# Changes to a minibinder against the Leucobacter komagatae tail terminator

Target, the tail terminator from Leucobacter komagatae: MSIRAQLGADLEAALPERKFRVVPHLGAVDRLAKPLVQLEQGTVSPSPGASGLRNVGVRVHVVTHLDGITEAAEDAVDALVLEVLDALESLRYLIVGTATKEVWGDTHLSYVIETDTLTRKVQP

Starting binder: MSPEETLRYLEATFENALEALETFREAKKAGKSSPEIQEAYKEFLEAYKVYRQGWKDFEEANS

Here is the predicted structure of the unmutated complex.
């Protein structure tokens, strides 16, 4: 299971039940029935020697379900980001970095949260 | 540094950053003062920079 898939499952389990749609990949953002969390592969470090040790970055996108760039959408995305940050911070295997506000096209407010995980996979 | 020493260093600095992040999280949950929470976050940022610098040093040495 990829780091994105594992993080997606853990994040969905840590978030309030059925409140967020969690997708372990980027995709087009259409009309949303509920808040969306998308996981984007960030940087993957080289491995020291044959160790298999890598830093794996994952960018966590939190997208509001509200249309438009309005005060309500801003307040909603701010609150949603705090919930996602709390859930991410409960996971003991990753570093949770900064959350940065973004605009997805002209229609959805979002945040991107940087995370880092140190992984080691045994090579045959 | 040998690959084994590099591996141990990166693991140690990652764990230090995680521990500092947990201290920050616990300070928020305990309702500590704003300066106390900010100091914990500053300590986390410093530990995180050390971890990232370790990766930069490794990548530079092996480019």
């Amino acid at each position: 299971m990829s780091i994105r898939a594992q993080l997606g499952a853990d994040l969905e389990a840590a978030l309030p039940e059925r409140k967020f749609r969690v997708v372990p990949h980027l995709g087009a953002v259409d009309r949303l029935a509920k808040p969306l969390v998308q996981l984007e592969q960030g940087t993957v470090s080289p491995s020291p020697g044959a160790s298999g040790l890598r830093n794996v970055g994952v960018r966590v996108h939190v997208v509001t379900h509200l249309d438009g760039i309005t005060e309500a959408a801003e307040d909603a995305v701010d609150a949603l980001v705090l919930e996602v940050l709390d859930a991410l911070e409960s996971l003991r295997y990753l570093i949770v970095g900064t959350a940065t506000k973004e605009v997805w096209g002209d229609t959805h407010l979002s945040y991107v949260i940087e995370t880092d995980t140190l992984t080691r996979k045994v090579q045959p | 540094m040998s690959p084994e020493e590099t591996l141990r260093y990166l693991e140690a600095t990652f764990e230090n950053a995680l521990e500092a992040l947990e201290t920050f999280r616990e300070a928020k949950k305990a309702g500590k003062s704003s300066p106390e929470i900010q100091e914990a976050y500053k300590e986390f940022l410093e530990a995180y920079k050390v971890y990232r610098q370790g990766w930069k040093d490794f990548e530079e040495a092996n480019s």

All structures and binding effects here are computed rather than measured, so they may be mistaken.

## F14→M/W55→Y

In the starting binder, our first template, F14 on helix 1 rests against the target's I95, T117 and L118. W55 on helix 2 covers target S45, P48, L53, R54, N55 and L118.

Changing both is expected to reduce affinity sharply. The model cannot place the binder reliably, so there are no new contacts to read. Shrinking the broad tryptophan ring is a plausible cause, but its effect cannot be separated from that of M14.

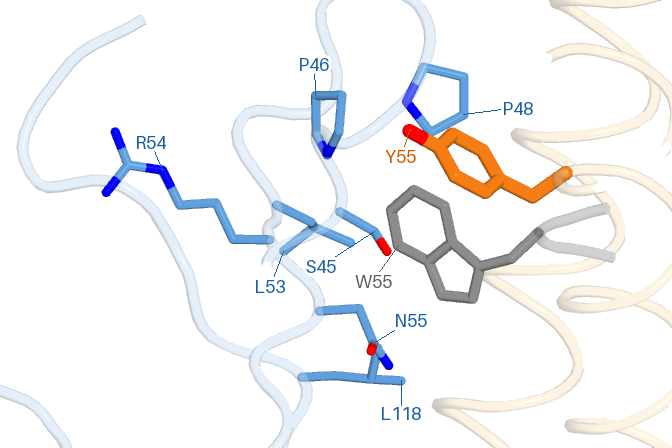
W55→Y beside target S45, P48, L53, N55 and L118, with the old side chain gray, the new one orange and target residues blue. Dashes in these pictures mark polar contacts in a single prediction; the discussion ignores those that don't recur across predictions.

## L7→A/E22→D

Both positions are on binder helix 1. L7 leans on target L53 and R120, while E22 only grazes target R92.

This design outperforms the start in silico and becomes the template. A7 just brushes target P48, S51 and L53, and D22 forms a salt bridge with R92. The shorter acid may meet the arginine better, or alanine may relieve crowding; either change could be responsible.

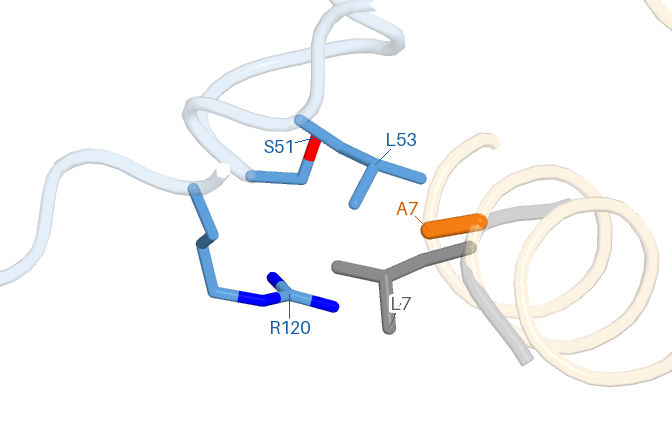
L7→A with target S51, L53 and R120.

## P3→A/E11→S

Near the binder's N-terminus, P3 touches target G49. E11 lies along target L53 and L118 and pairs its charge with R120.

Predicted affinity is about the same, and the template stays. A3 meets target P48 instead, while S11 hardly reaches the glutamate's partners. The salt bridge seems dispensable here, perhaps because water competes for both charges, unless A3 is compensating.

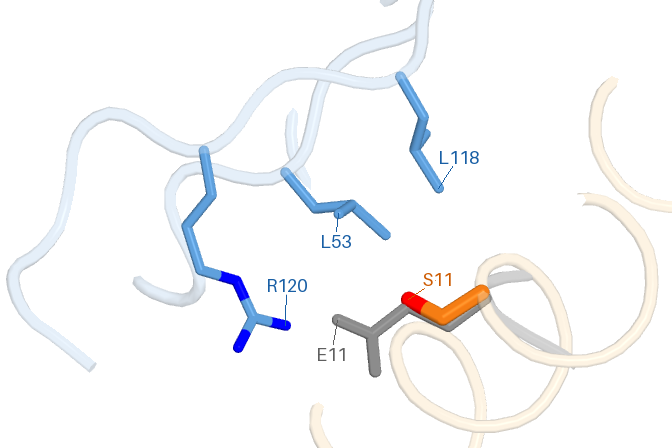
E11→S with target L53, L118 and R120.

## Y48→K

Binder Y48, on helix 2, contacts target I95 and D116 and hydrogen-bonds to the aspartate.

Lysine performs on a par with it in silico and is not adopted. K48 keeps I95 but loses D116, while binder A17 and Y51 close in on I95 and L21 reaches V96. This extra nonpolar contact may offset the missing hydrogen bond.

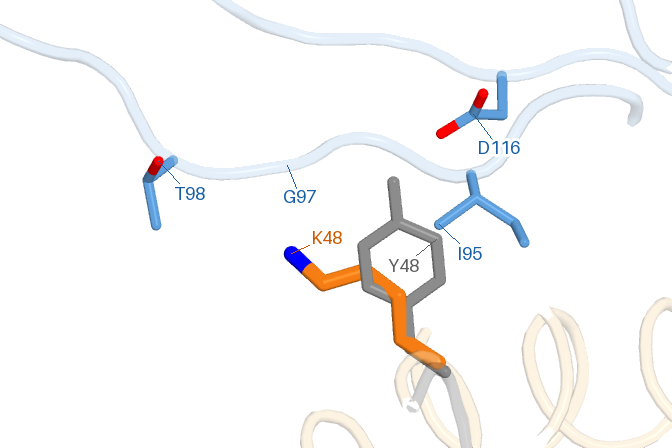
Y48→K with target I95, G97, T98 and D116.

## A17→Y

A17, midway along binder helix 1, makes only glancing contact with target I95.

The design underperforms the template by a wide margin in silico. Y17 does sit against I95, as does binder Y51, but E11 loses target L118, F14 loses T117 and L18 loses I95. The large ring probably acts as a wedge, gaining its own contact while pushing its neighbors away.

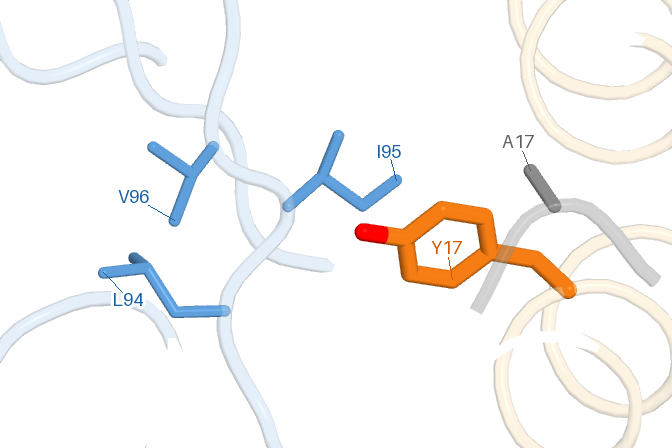
A17→Y with target L94, I95 and V96.

## E59→T

Toward the end of binder helix 2, E59 lies against target P46.

No real change in affinity is expected, so E59 stays. Threonine keeps the proline contact, which suggests that this spot needs only a little side-chain surface and no charge.

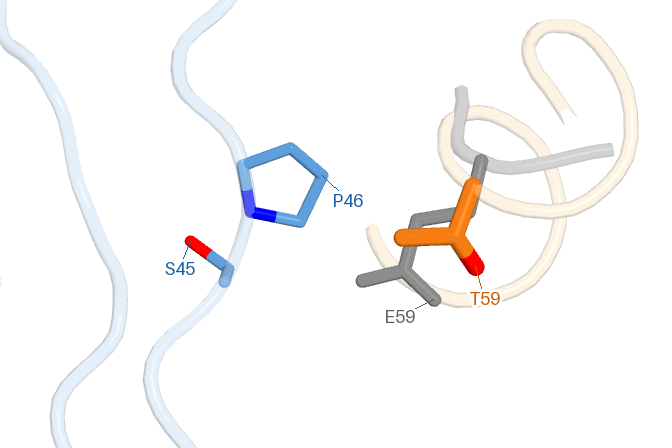
E59→T with target S45 and P46.

## F44→W

Binder F44, on helix 2, presses against target I95.

Tryptophan is expected to reduce affinity. Although larger, W44 only skims I95 and V96. Its fused rings probably cannot settle where the phenyl ring fits, so added bulk yields less contact.

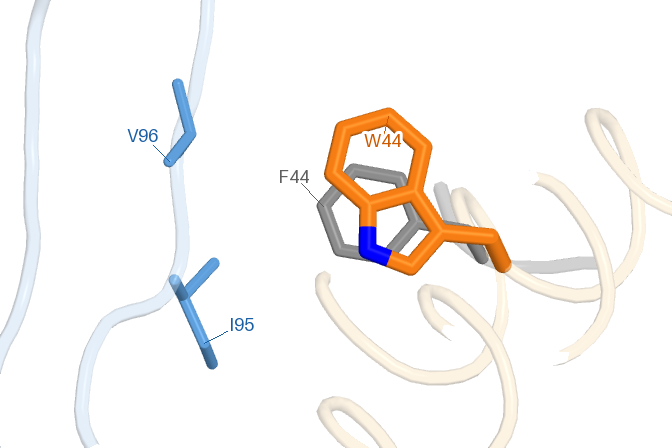
F44→W with target I95 and V96.

## L10→F/F58→M/E59→Q

Binder L10 touches target L53. On the other helix, F58 lies across the target's P46, S47 and P48 loop, and E59 meets P46.

In silico, the combination underperforms badly. F10 contacts P48 instead of L53, M58 retains only P48, and Q59 hardly touches the loop. The start of helix 1 gains some contacts, but binder W55 loses target L53 and L118. The bulkier F10 may be disturbing the tryptophan's fit, though none of these changes is tested alone.

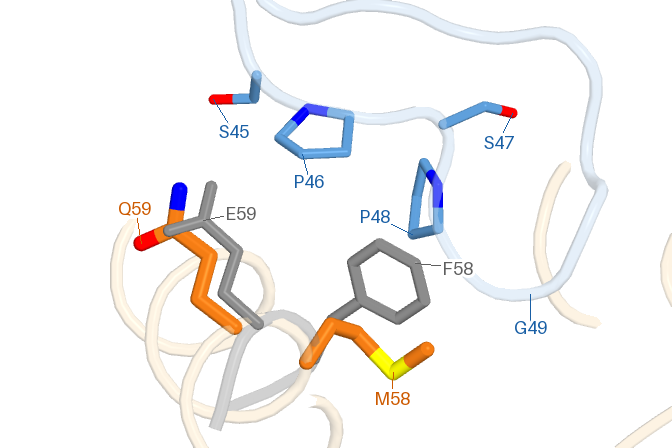
F58→M and E59→Q with the target loop from S45 to G49.

## F14→L/Y51→H

Binder F14 contacts target I95, T117 and L118. Y51, on helix 2, rests against target N55 and hydrogen-bonds to it.

A large drop in affinity is expected, and no dependable bound arrangement emerges. Histidine is shorter than tyrosine and may fall short of N55, but that is a guess, and L14 could also contribute.

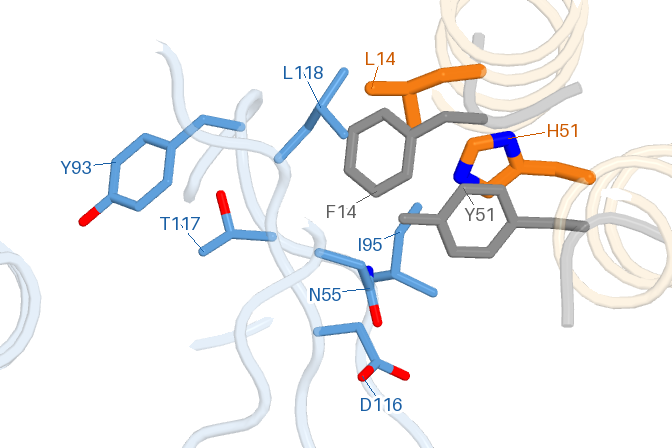
F14→L and Y51→H with target N55, I95, T117 and L118.

## K28→R/W55→F

Binder K28, late in helix 1, forms a salt bridge with target E89. W55 spans the patch that includes target P48, L53, N55 and L118.

This pair underperforms the template in silico. R28 preserves the bridge, whereas F55 gives up P48 and L53. Binder L10 also loses L53 and E11 loses L118, despite gains elsewhere such as a hydrogen bond from R52 to target N55. The smaller ring is the likelier culprit, though it is not isolated.

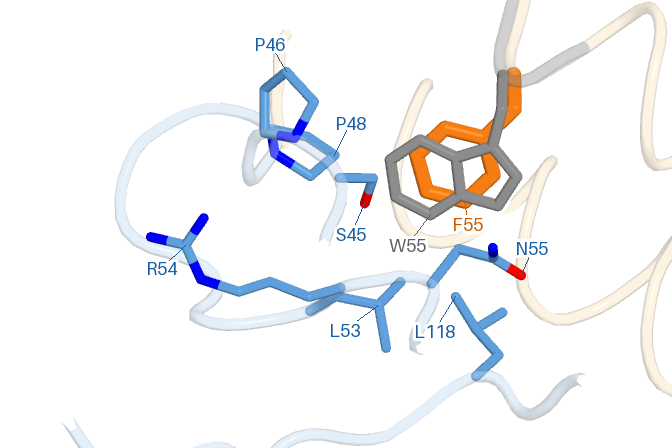
W55→F with target S45, P48, L53, N55 and L118.

## R52→E

Binder R52, on helix 2, forms a salt bridge with target D116 in the starting design but only brushes it in the current template.

Reversing the charge is expected to reduce affinity greatly, and the model finds no trustworthy placement. Repulsion between E52 and D116 is the natural inference. Even a position with little contact can matter when it brings like charges together.

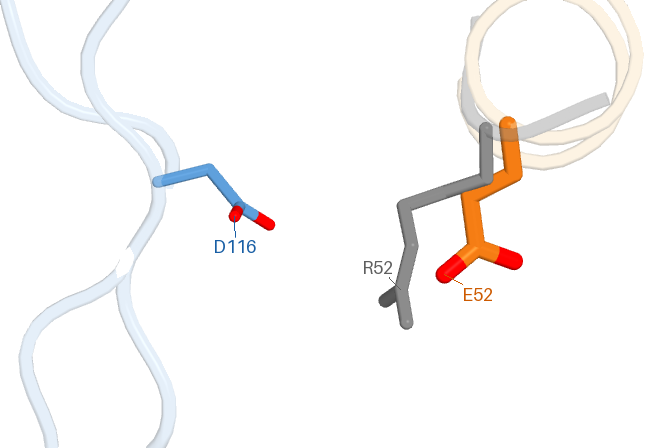
R52→E laid onto the template's pose, with target D116.

## F58→L/E59→D

Binder F58 covers target P46, S47 and P48, and E59 adds contact with P46.

The design roughly matches the template in silico and is not carried forward. L58 holds only P48, D59 scarcely reaches P46, and binder W55 loses target L118. The contacts do not explain why these losses cost so little, but this end of the helix seems to tolerate some trimming.

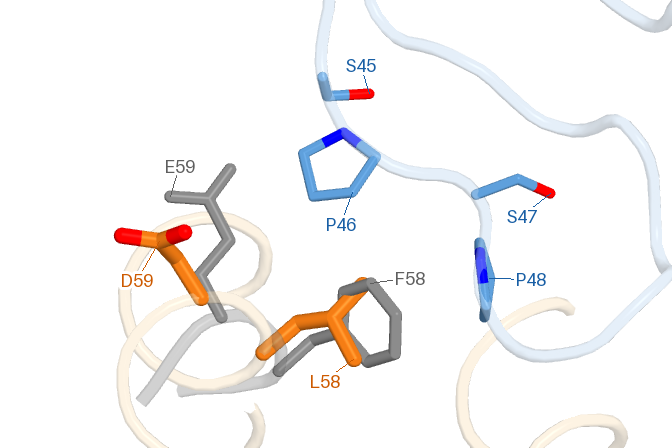
F58→L and E59→D with target S45, P46, S47 and P48.

## P3→L/L21→Q/R52→Q

On the binder, P3 touches target G49, L21 sits against I95, and R52 is marginally in contact with D116.

Together the changes are expected to enhance affinity, making this the new template. L3 keeps G49, and Q52 has no persistent partner. Q21 hydrogen-bonds to the backbone of target L94 and V96 while lying against I95 and V96. Binder A17 gains I95, while L18 loses it and W55 loses L53.

A glutamine amide can both donate and accept hydrogen bonds, which suits exposed backbone along a strand. That is an appealing explanation, although the credit belongs to all three changes as a group.

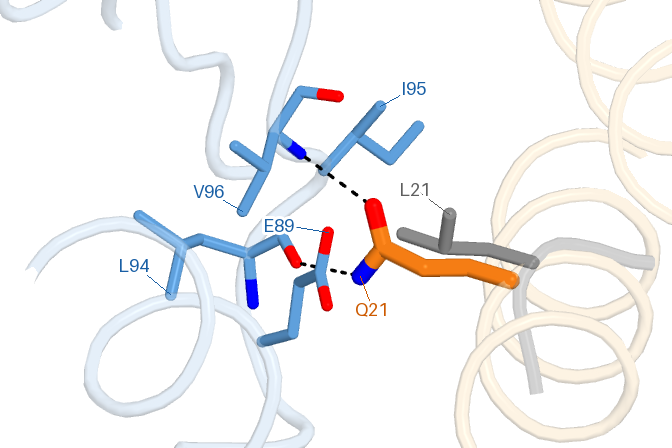
L21→Q with target E89, L94, I95 and V96.

## F24→E/W55→A

Binder F24, on helix 1, lightly touches target E89. W55 now covers target S45, P48, R54, N55 and L118.

The result underperforms heavily in silico. The binder shifts, with A55 only grazing N55 and E24 finding no stable partner. Binder T6, E11 and A17 lose target P48, L118 and I95, respectively. Removing the tryptophan probably removes an anchor, and an acid near E89 may add repulsion.

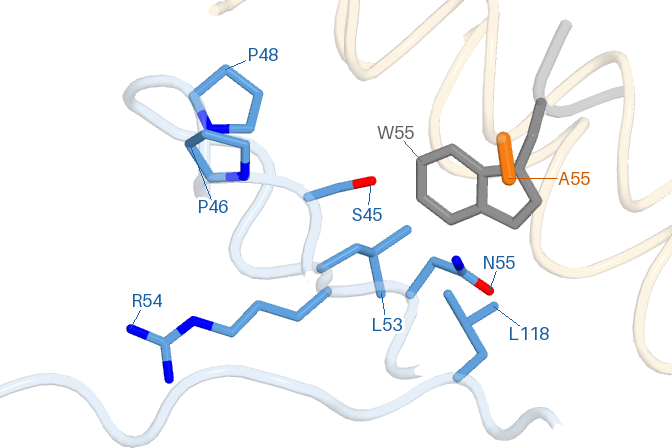
W55→A with target S45, P48, R54, N55 and L118.

## T6→D/L18→S/Q21→F

Along binder helix 1, T6 meets target P48, L18 rests on Y93 and L94, and Q21 hydrogen-bonds to the L94 and V96 backbone.

Affinity is expected to fall steeply, and the modelled complex is too uncertain to interpret. Phenylalanine cannot make the amide's hydrogen bonds, serine offers little nonpolar surface, and aspartate puts a charge beside a proline. Any of these could contribute.

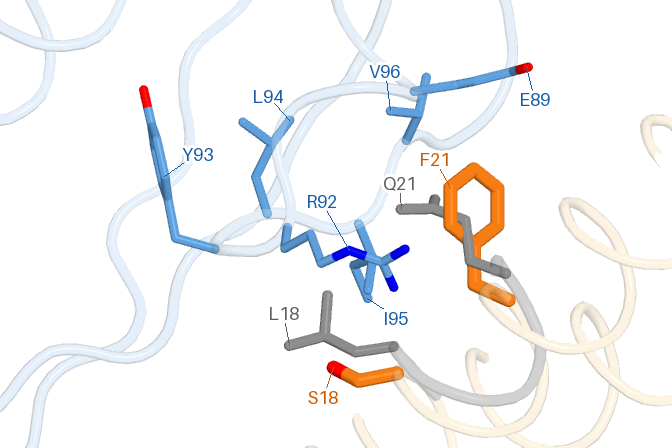
Q21→F and L18→S with target Y93, L94, I95 and V96.

## E11→Q/Q21→Y/R25→Y

Binder E11 contacts target L53 and L118 and bridges to R120. Q21 engages the L94 and V96 backbone, and R25 lies against E89, close to the like-charged R92.

This design also underperforms the template severely in silico, with no credible binding position. Since serine at 11 is tolerated in an earlier design, the tyrosines are the stronger suspects. They may crowd the surface while sacrificing Q21's hydrogen bonds.

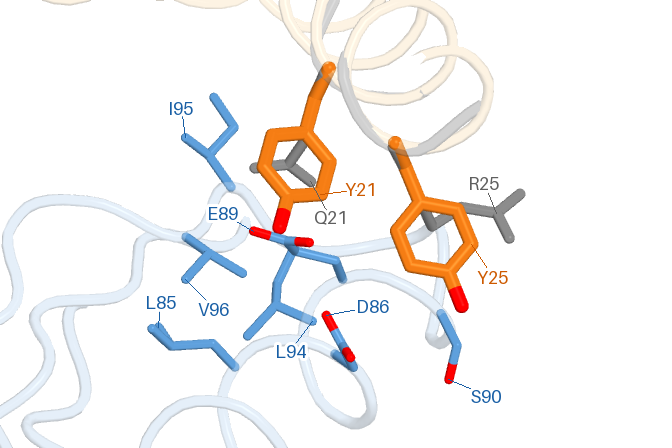
Q21→Y and R25→Y laid onto the template's pose, with target E89, S90, L94 and V96.

## F14→N

Binder F14 still sits against target I95, T117 and L118.

Asparagine outperforms it in silico, and the change is kept. N14 contacts only L118. Binder L18 regains I95, while A17 loses it and D22 loses its bridge to target R92. The contacts do not clearly explain the gain, though a smaller residue may let the helix settle. The ring is evidently dispensable in this template, which casts suspicion on W55→Y and Y51→H in the earlier designs that changed F14.

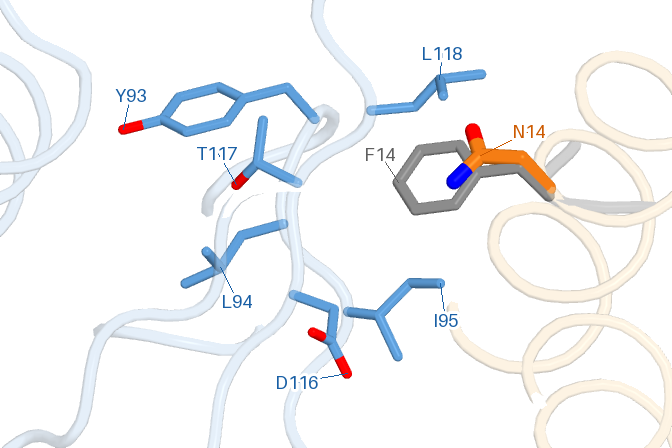
F14→N with target I95, T117 and L118.

## The resulting binder

The best design carries P3→L/L7→A/F14→N/L21→Q/E22→D/R52→Q. It far outperforms the start in silico, and its interface is predicted with confidence.

Final sequence: MSLEETARYLEATNENALEAQDTFREAKKAGKSSPEIQEAYKEFLEAYKVYQQGWKDFEEANS

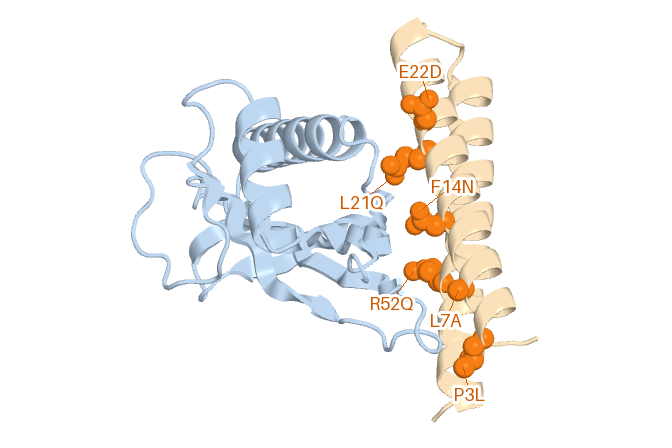
The final complex, with the target pale blue, the binder pale orange and side chains that differ from the start as orange spheres.

## What this target wants

The predictions favor tryptophan at binder position 55, covering target S45, P48, R54, N55 and L118, with Y51 hydrogen-bonding to N55 nearby. Every design replacing either residue fares worse, although each includes another change.

Around target I95, they favor moderate nonpolar bulk from binder L18 and F44, a small residue at 17, and glutamine at 21 to meet the L94 and V96 backbone. Asparagine is preferred to phenylalanine at 14. A basic residue at 28 complements target D86 and E89, while binder positions 3, 11, 48, 58 and 59 appear more forgiving.

The predictions argue against an acid at binder position 52 near target D116 and against larger rings at 17 or 44. With less certainty, they also disfavor aromatics at 21 and anything smaller than tryptophan at 55.